Engineer: The design is a 91-residue minibinder against the FAD assembly factor SdhE from Alphaproteobacteria.

Target: MQHSLETRKKRLRYRTNHTGIRETDVLMGGFVAEYGDSLDGEAIGALEDLLEGAHDPEILDWITGRHSIPERFRTSTMERIVKFVRERHSY

Starting binder: DPDDEYQILLFDTDGNYVIVLLERTDNRIQLLVRVLNPDGGRSPDEAEVDPNVEAVLDAFREILERNKLSPSSIERGERVLRENVEELLAQ

How does it sit?

Analyst: All structures and outcomes here come from computation, not from experiment. The binder's first strand pairs with the target's C-terminal end, Leu10 making backbone hydrogen bonds with target His89 and Tyr91. Binder Ile8, Ile19 and Leu21 cover a helical surface that includes target Glu23, Val26, Leu27 and Leu60. Salt bridges join binder Glu23 to target Arg22 and binder Arg34 to target Glu23.

Engineer: With that as the parent, what do D12E and E23P do?

Analyst: The variant ranks far lower. Proline removes the salt bridge to target Arg22, and binder residues 11 and 12 lose touch with target Tyr91. Lacking a backbone NH, proline may also disrupt the second strand, though the mutations' effects can't be separated.

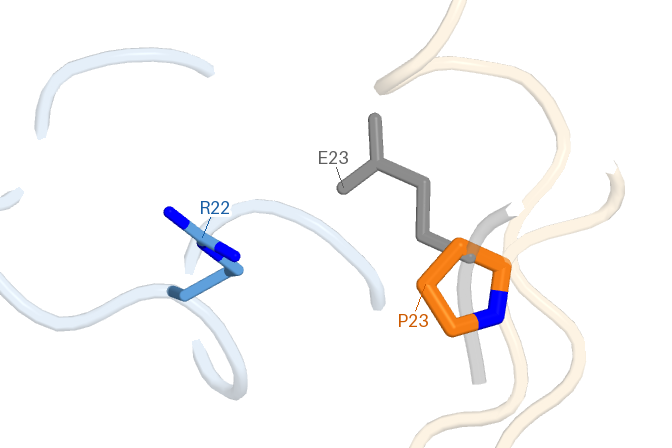
E23P beside target Arg22, with the old side chain gray, the new one orange and target residues blue. Each close-up shows one of several predicted models, with close polar atoms joined by dashes; some don't hold up in repeat predictions, and the text doesn't count them.

Engineer: What about L21I with P38D?

Analyst: The pair is computed to be unfavorable. Binder Ile21 still meets target Arg22 and Val26 and adds target Glu23, which binder Ile8 stops touching. Position 38 only grazes target Arg66 either way. The branched isoleucine may disturb neighboring packing, but the contacts give no clear cause.

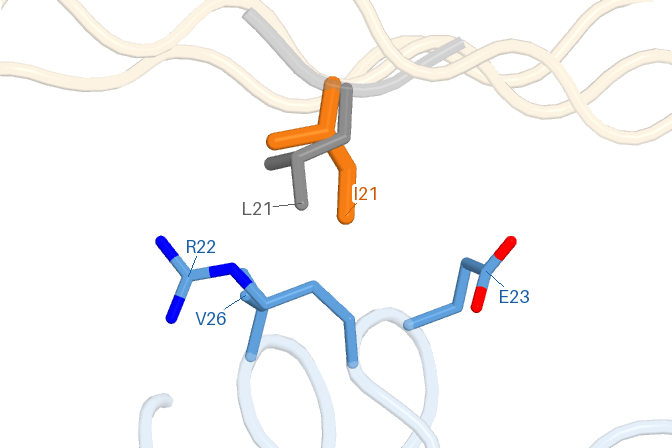
L21I with target Arg22, Glu23 and Val26.

Engineer: And L9I with I19V?

Analyst: That variant ranks lower. Binder Ile9 rests against target Tyr91 as leucine does, but the shorter Val19 keeps only target Glu23 and no longer reaches Leu60. That lost hydrophobic contact is a plausible cause.

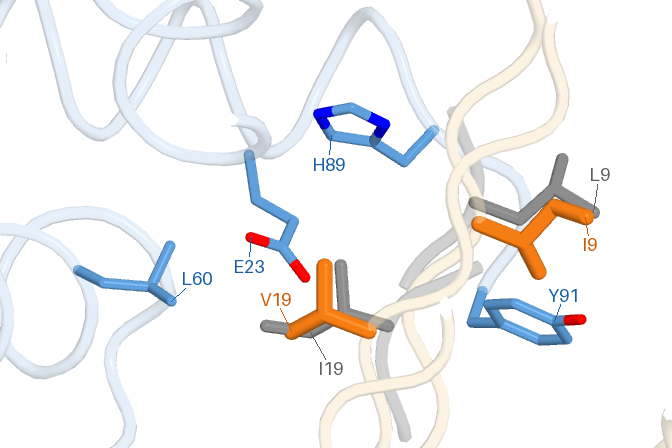
I19V and L9I with target Glu23, Leu60, His89 and Tyr91.

Engineer: How does L36N fare?

Analyst: It ranks higher and becomes the parent. This third-strand position gives up its packing against target Arg66, and binder Asn37 loses its backbone hydrogen bond there. Elsewhere, binder Leu21 picks up target Glu23, and binder Asn84 hydrogen-bonds to target Tyr91. A polar residue may suit the arginine's surroundings better, or the benefit may be indirect.

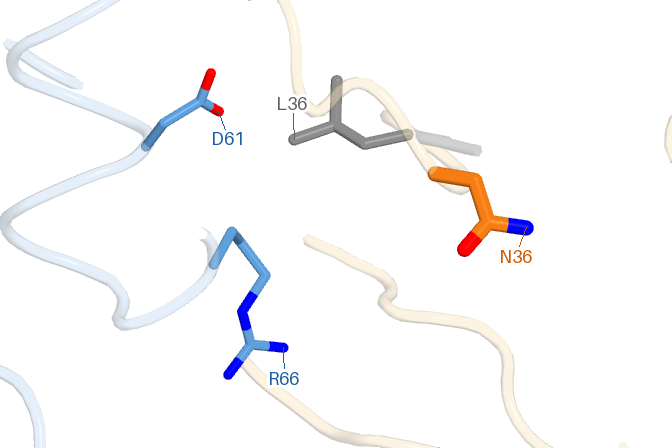
L36N near target Asp61 and Arg66.

Engineer: What happens with Y6H and L9F?

Analyst: Together they are expected to help, and both carry forward. These first-strand residues keep their partners, His6 on target Val26 and Phe9 on target Tyr91. Binder Tyr17 gains a hydrogen bond to target Asp61, while the one from binder Asn84 goes. Aromatic packing against the tyrosine could explain the gain, but neither mutation is seen alone.

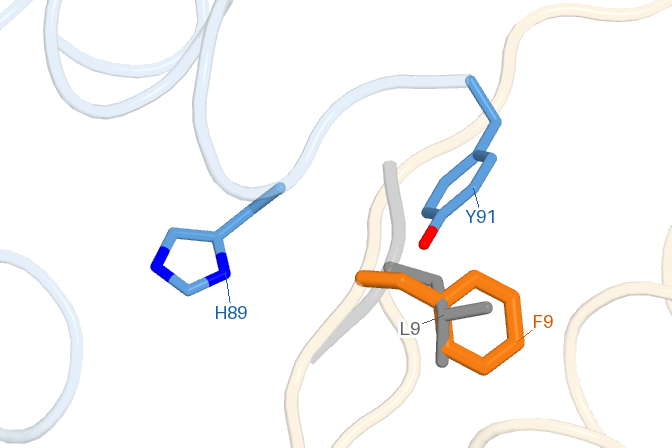
L9F beside target His89 and Tyr91.

Engineer: And D4W with P44L?

Analyst: The variant is far inferior by the score. Both sit in loops: Trp4 newly brushes target Arg22, and Leu44, like the proline, skims target Glu23. Yet the binder shifts. Its Leu10 gains backbone bonds with target Arg88 and Ser90, while its Ile8 loses target His89 and its Phe9 loses target Tyr91. The altered strand pairing may be the cost.

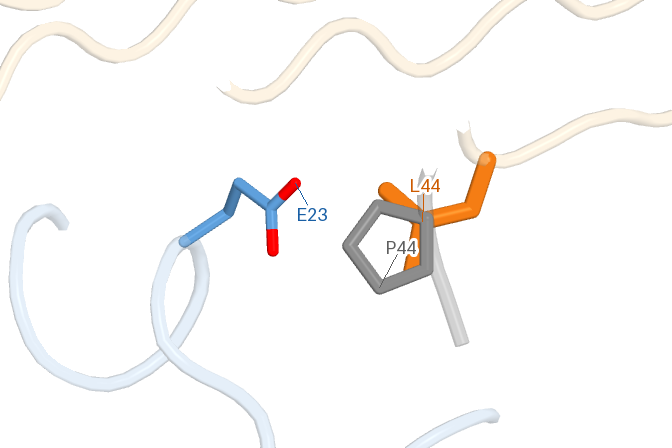
P44L near target Glu23.

Engineer: What do Y17Q and V80I give?

Analyst: They are computed to be favorable, making a new parent. On the second strand, Gln17 trades tyrosine's hydrogen bond to target Asp61 for bonds to the side chain and backbone of target Thr64, still lying against Arg66. In the binder's second helix, Ile80 keeps valine's contact with target Tyr91. Among other adjustments, binder Arg34 packs against target Leu60 and binder Asp12 loses a salt bridge to target Arg66. Glutamine's flexible amide seems well matched to the threonine, though the larger Ile80 may contribute.

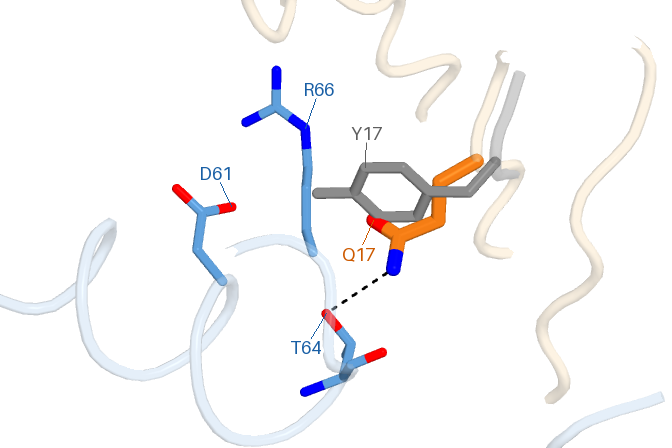
Y17Q with target Asp61, Thr64 and Arg66.

Engineer: How about F9N and L32R?

Analyst: They are expected to hurt badly. No reliable binding arrangement emerges, so the new contacts are unknown. In the parent, Phe9 lies against target Tyr91 and Leu32 against target Arg22. Asparagine removes an aromatic surface, and arginine would put like charges together; either could be responsible.

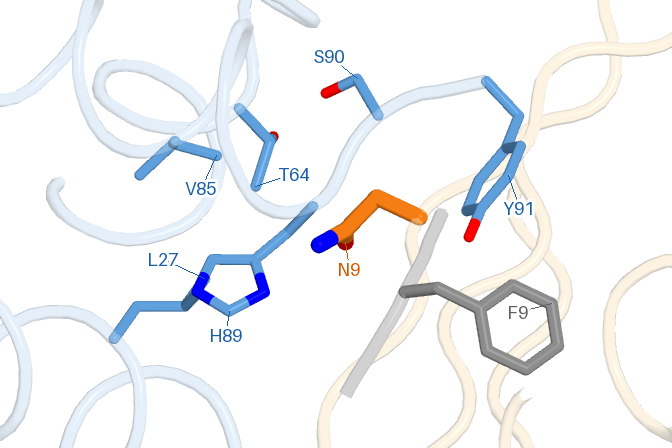
F9N laid onto the parent's pose, with target residues including Val85, His89 and Tyr91.

Engineer: What about P2L with L10I?

Analyst: The variant ranks about level, so the parent stays. Binder position 2 has no lasting contact either way. Ile10 keeps the backbone pairing and the contact with target Thr64 but drops target Ser90, which appears dispensable.

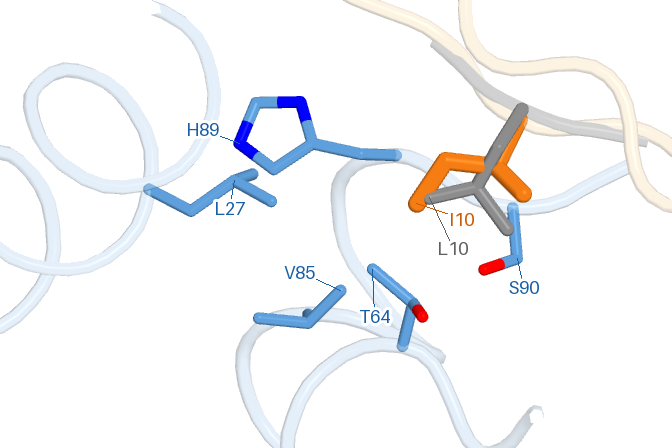
L10I with target Leu27, Thr64, Val85, His89 and Ser90.

Engineer: And L10I with G41S?

Analyst: That is computed to be neutral. Binder Ile10 again keeps the strand pairing, and loop residue 41 only grazes target Arg66, whether glycine or serine.

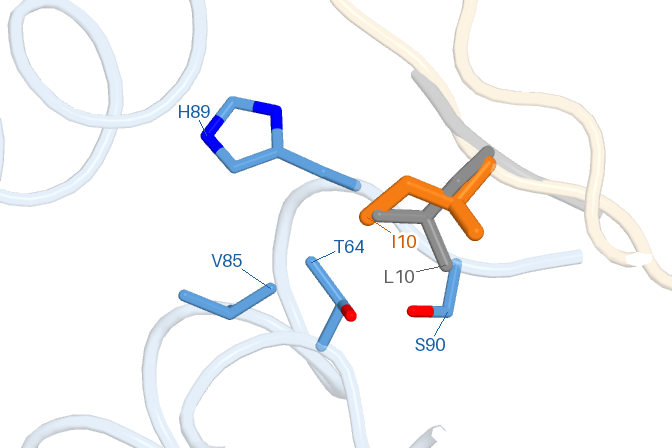
L10I beside target Thr64, Val85, His89 and Ser90.

Engineer: What if L10I comes with R42T?

Analyst: It is about equal by the score and isn't kept. Binder Thr42 now brushes target Arg66 and binder Gly41 makes a backbone hydrogen bond to it, while binder Gln17 stops packing there. Those changes may offset each other. Ile10 behaves as before.

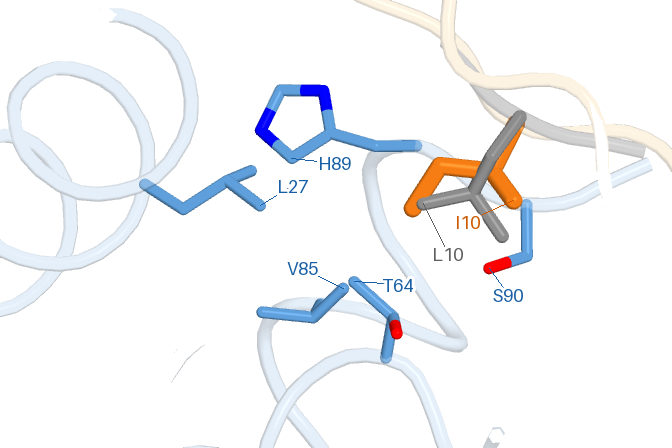
L10I among target Leu27, Thr64, Val85, His89 and Ser90.

Engineer: How do T13L and L89A fare?

Analyst: They leave the ranking essentially unchanged. Neither binder position, on the first strand and second helix respectively, holds onto the target before or after. Binder Leu10 loses target Ser90, again at no evident cost.

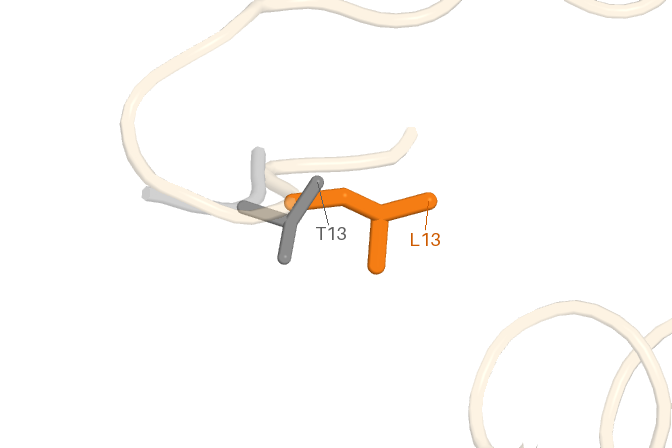
T13L, with no target residue close enough to draw.

Engineer: And D1L with D12M?

Analyst: They are expected neither to help nor to hurt, and the parent stands. Binder Leu1 comes just within reach of target Asn17 and Arg22, and Met12 skims target Tyr91 as aspartate does. Such glancing contacts probably bury too little surface to matter.

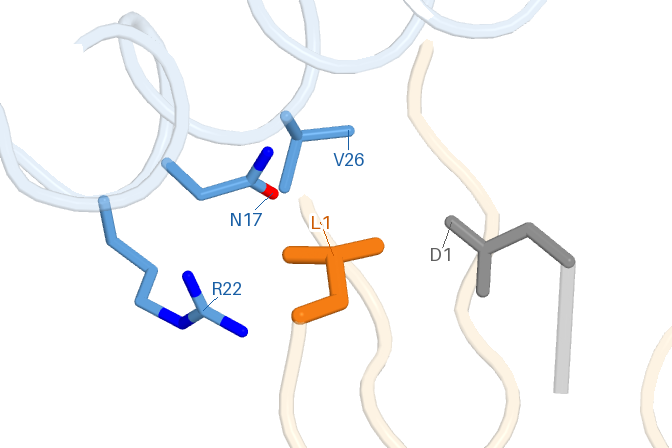
D1L near target Asn17, Arg22 and Val26, with the parent laid onto the new pose.

Engineer: What do L10A and R34K do?

Analyst: The variant ranks far lower and can't be placed on the target with confidence. Alanine lacks the bulk that binder Leu10 sets against target Thr64. Lysine keeps the charge of binder Arg34 but lacks its broad guanidinium group, so it may not reproduce the salt bridge to target Glu23 and the packing on Leu60. Either loss could dominate.

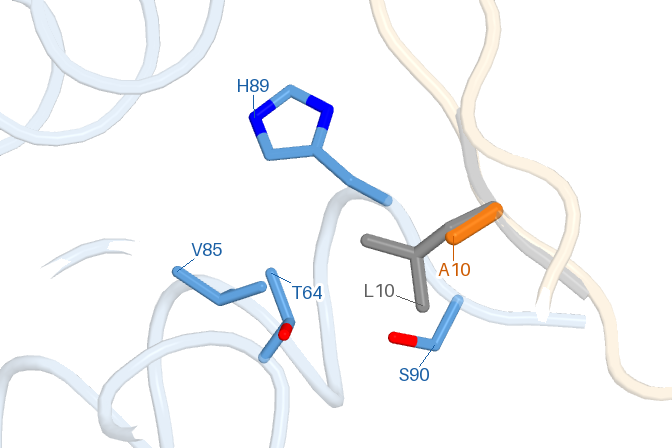
L10A laid onto the parent's pose, with target Thr64, Val85, His89 and Ser90.

Engineer: What about I8N with I80L?

Analyst: They are computed to be strongly unfavorable, with no dependable pose. The parent's Ile8 nestles among target Glu23, Val26, Leu27 and His89, where a polar amide would probably fit poorly. Leucine at binder position 80, beside target Tyr91, looks milder but can't be cleared.

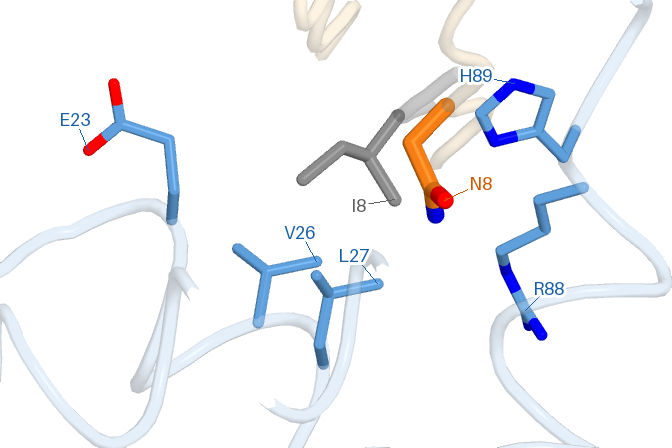
I8N with target Glu23, Val26, Leu27, Arg88 and His89.

Engineer: And F11D with R34K?

Analyst: This variant is far inferior by the score, and its placement is uncertain. Both variants containing R34K fall sharply, which suggests that target Glu23 prefers arginine as a partner. Still, although binder Phe11 only grazes target Tyr91, a charge there could destabilize the binder's own fold.

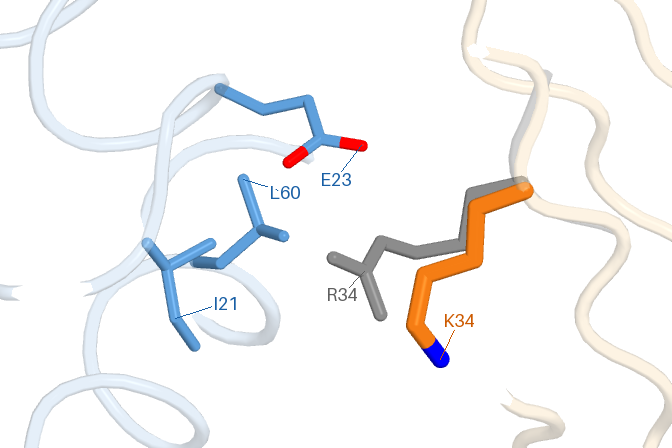
R34K laid onto the parent's pose, with target Ile21, Glu23 and Leu60.

Engineer: Which design comes out best overall?

Analyst: The one carrying Y6H, L9F, Y17Q, L36N and V80I. It ranks far higher than the start, and its interface is confidently predicted.

Its sequence is: DPDDEHQIFLFDTDGNQVIVLLERTDNRIQLLVRVNNPDGGRSPDEAEVDPNVEAVLDAFREILERNKLSPSSIERGERILRENVEELLAQ

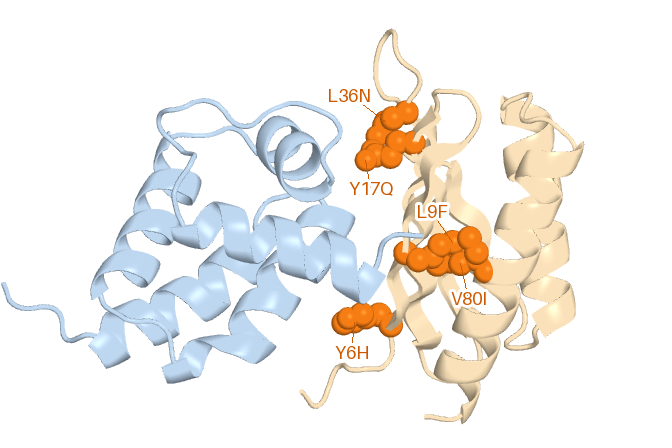
The final complex, with the target pale blue, the binder pale orange and side chains that differ from the start as orange spheres.

Engineer: So what does this target want from a binder?

Analyst: The predictions favor a strand that pairs with the backbone of target His89 and Tyr91 and carries substantial hydrophobic side chains. That means isoleucine at binder position 8 for target Val26 and Leu27, and leucine or isoleucine at 10 for target Thr64. In the best design, binder Phe9 and Ile80 meet target Tyr91, binder Ile19 reaches target Leu60, and binder Leu21 covers target Arg22 and Val26.

Around that core, they favor matched polar groups on the binder: Glu23 for target Arg22, Arg34 for target Glu23, Gln17 for target Thr64, and Asn36 beside target Arg66.

They disfavor variants with polar residues at binder positions 8, 9 or 11, smaller ones at 10 or 19, proline at 23, arginine at 32, lysine at 34, or bulky loop residues that accompany a shifted pose. Each of those warnings rests on paired mutations, so the individual blame remains an inference.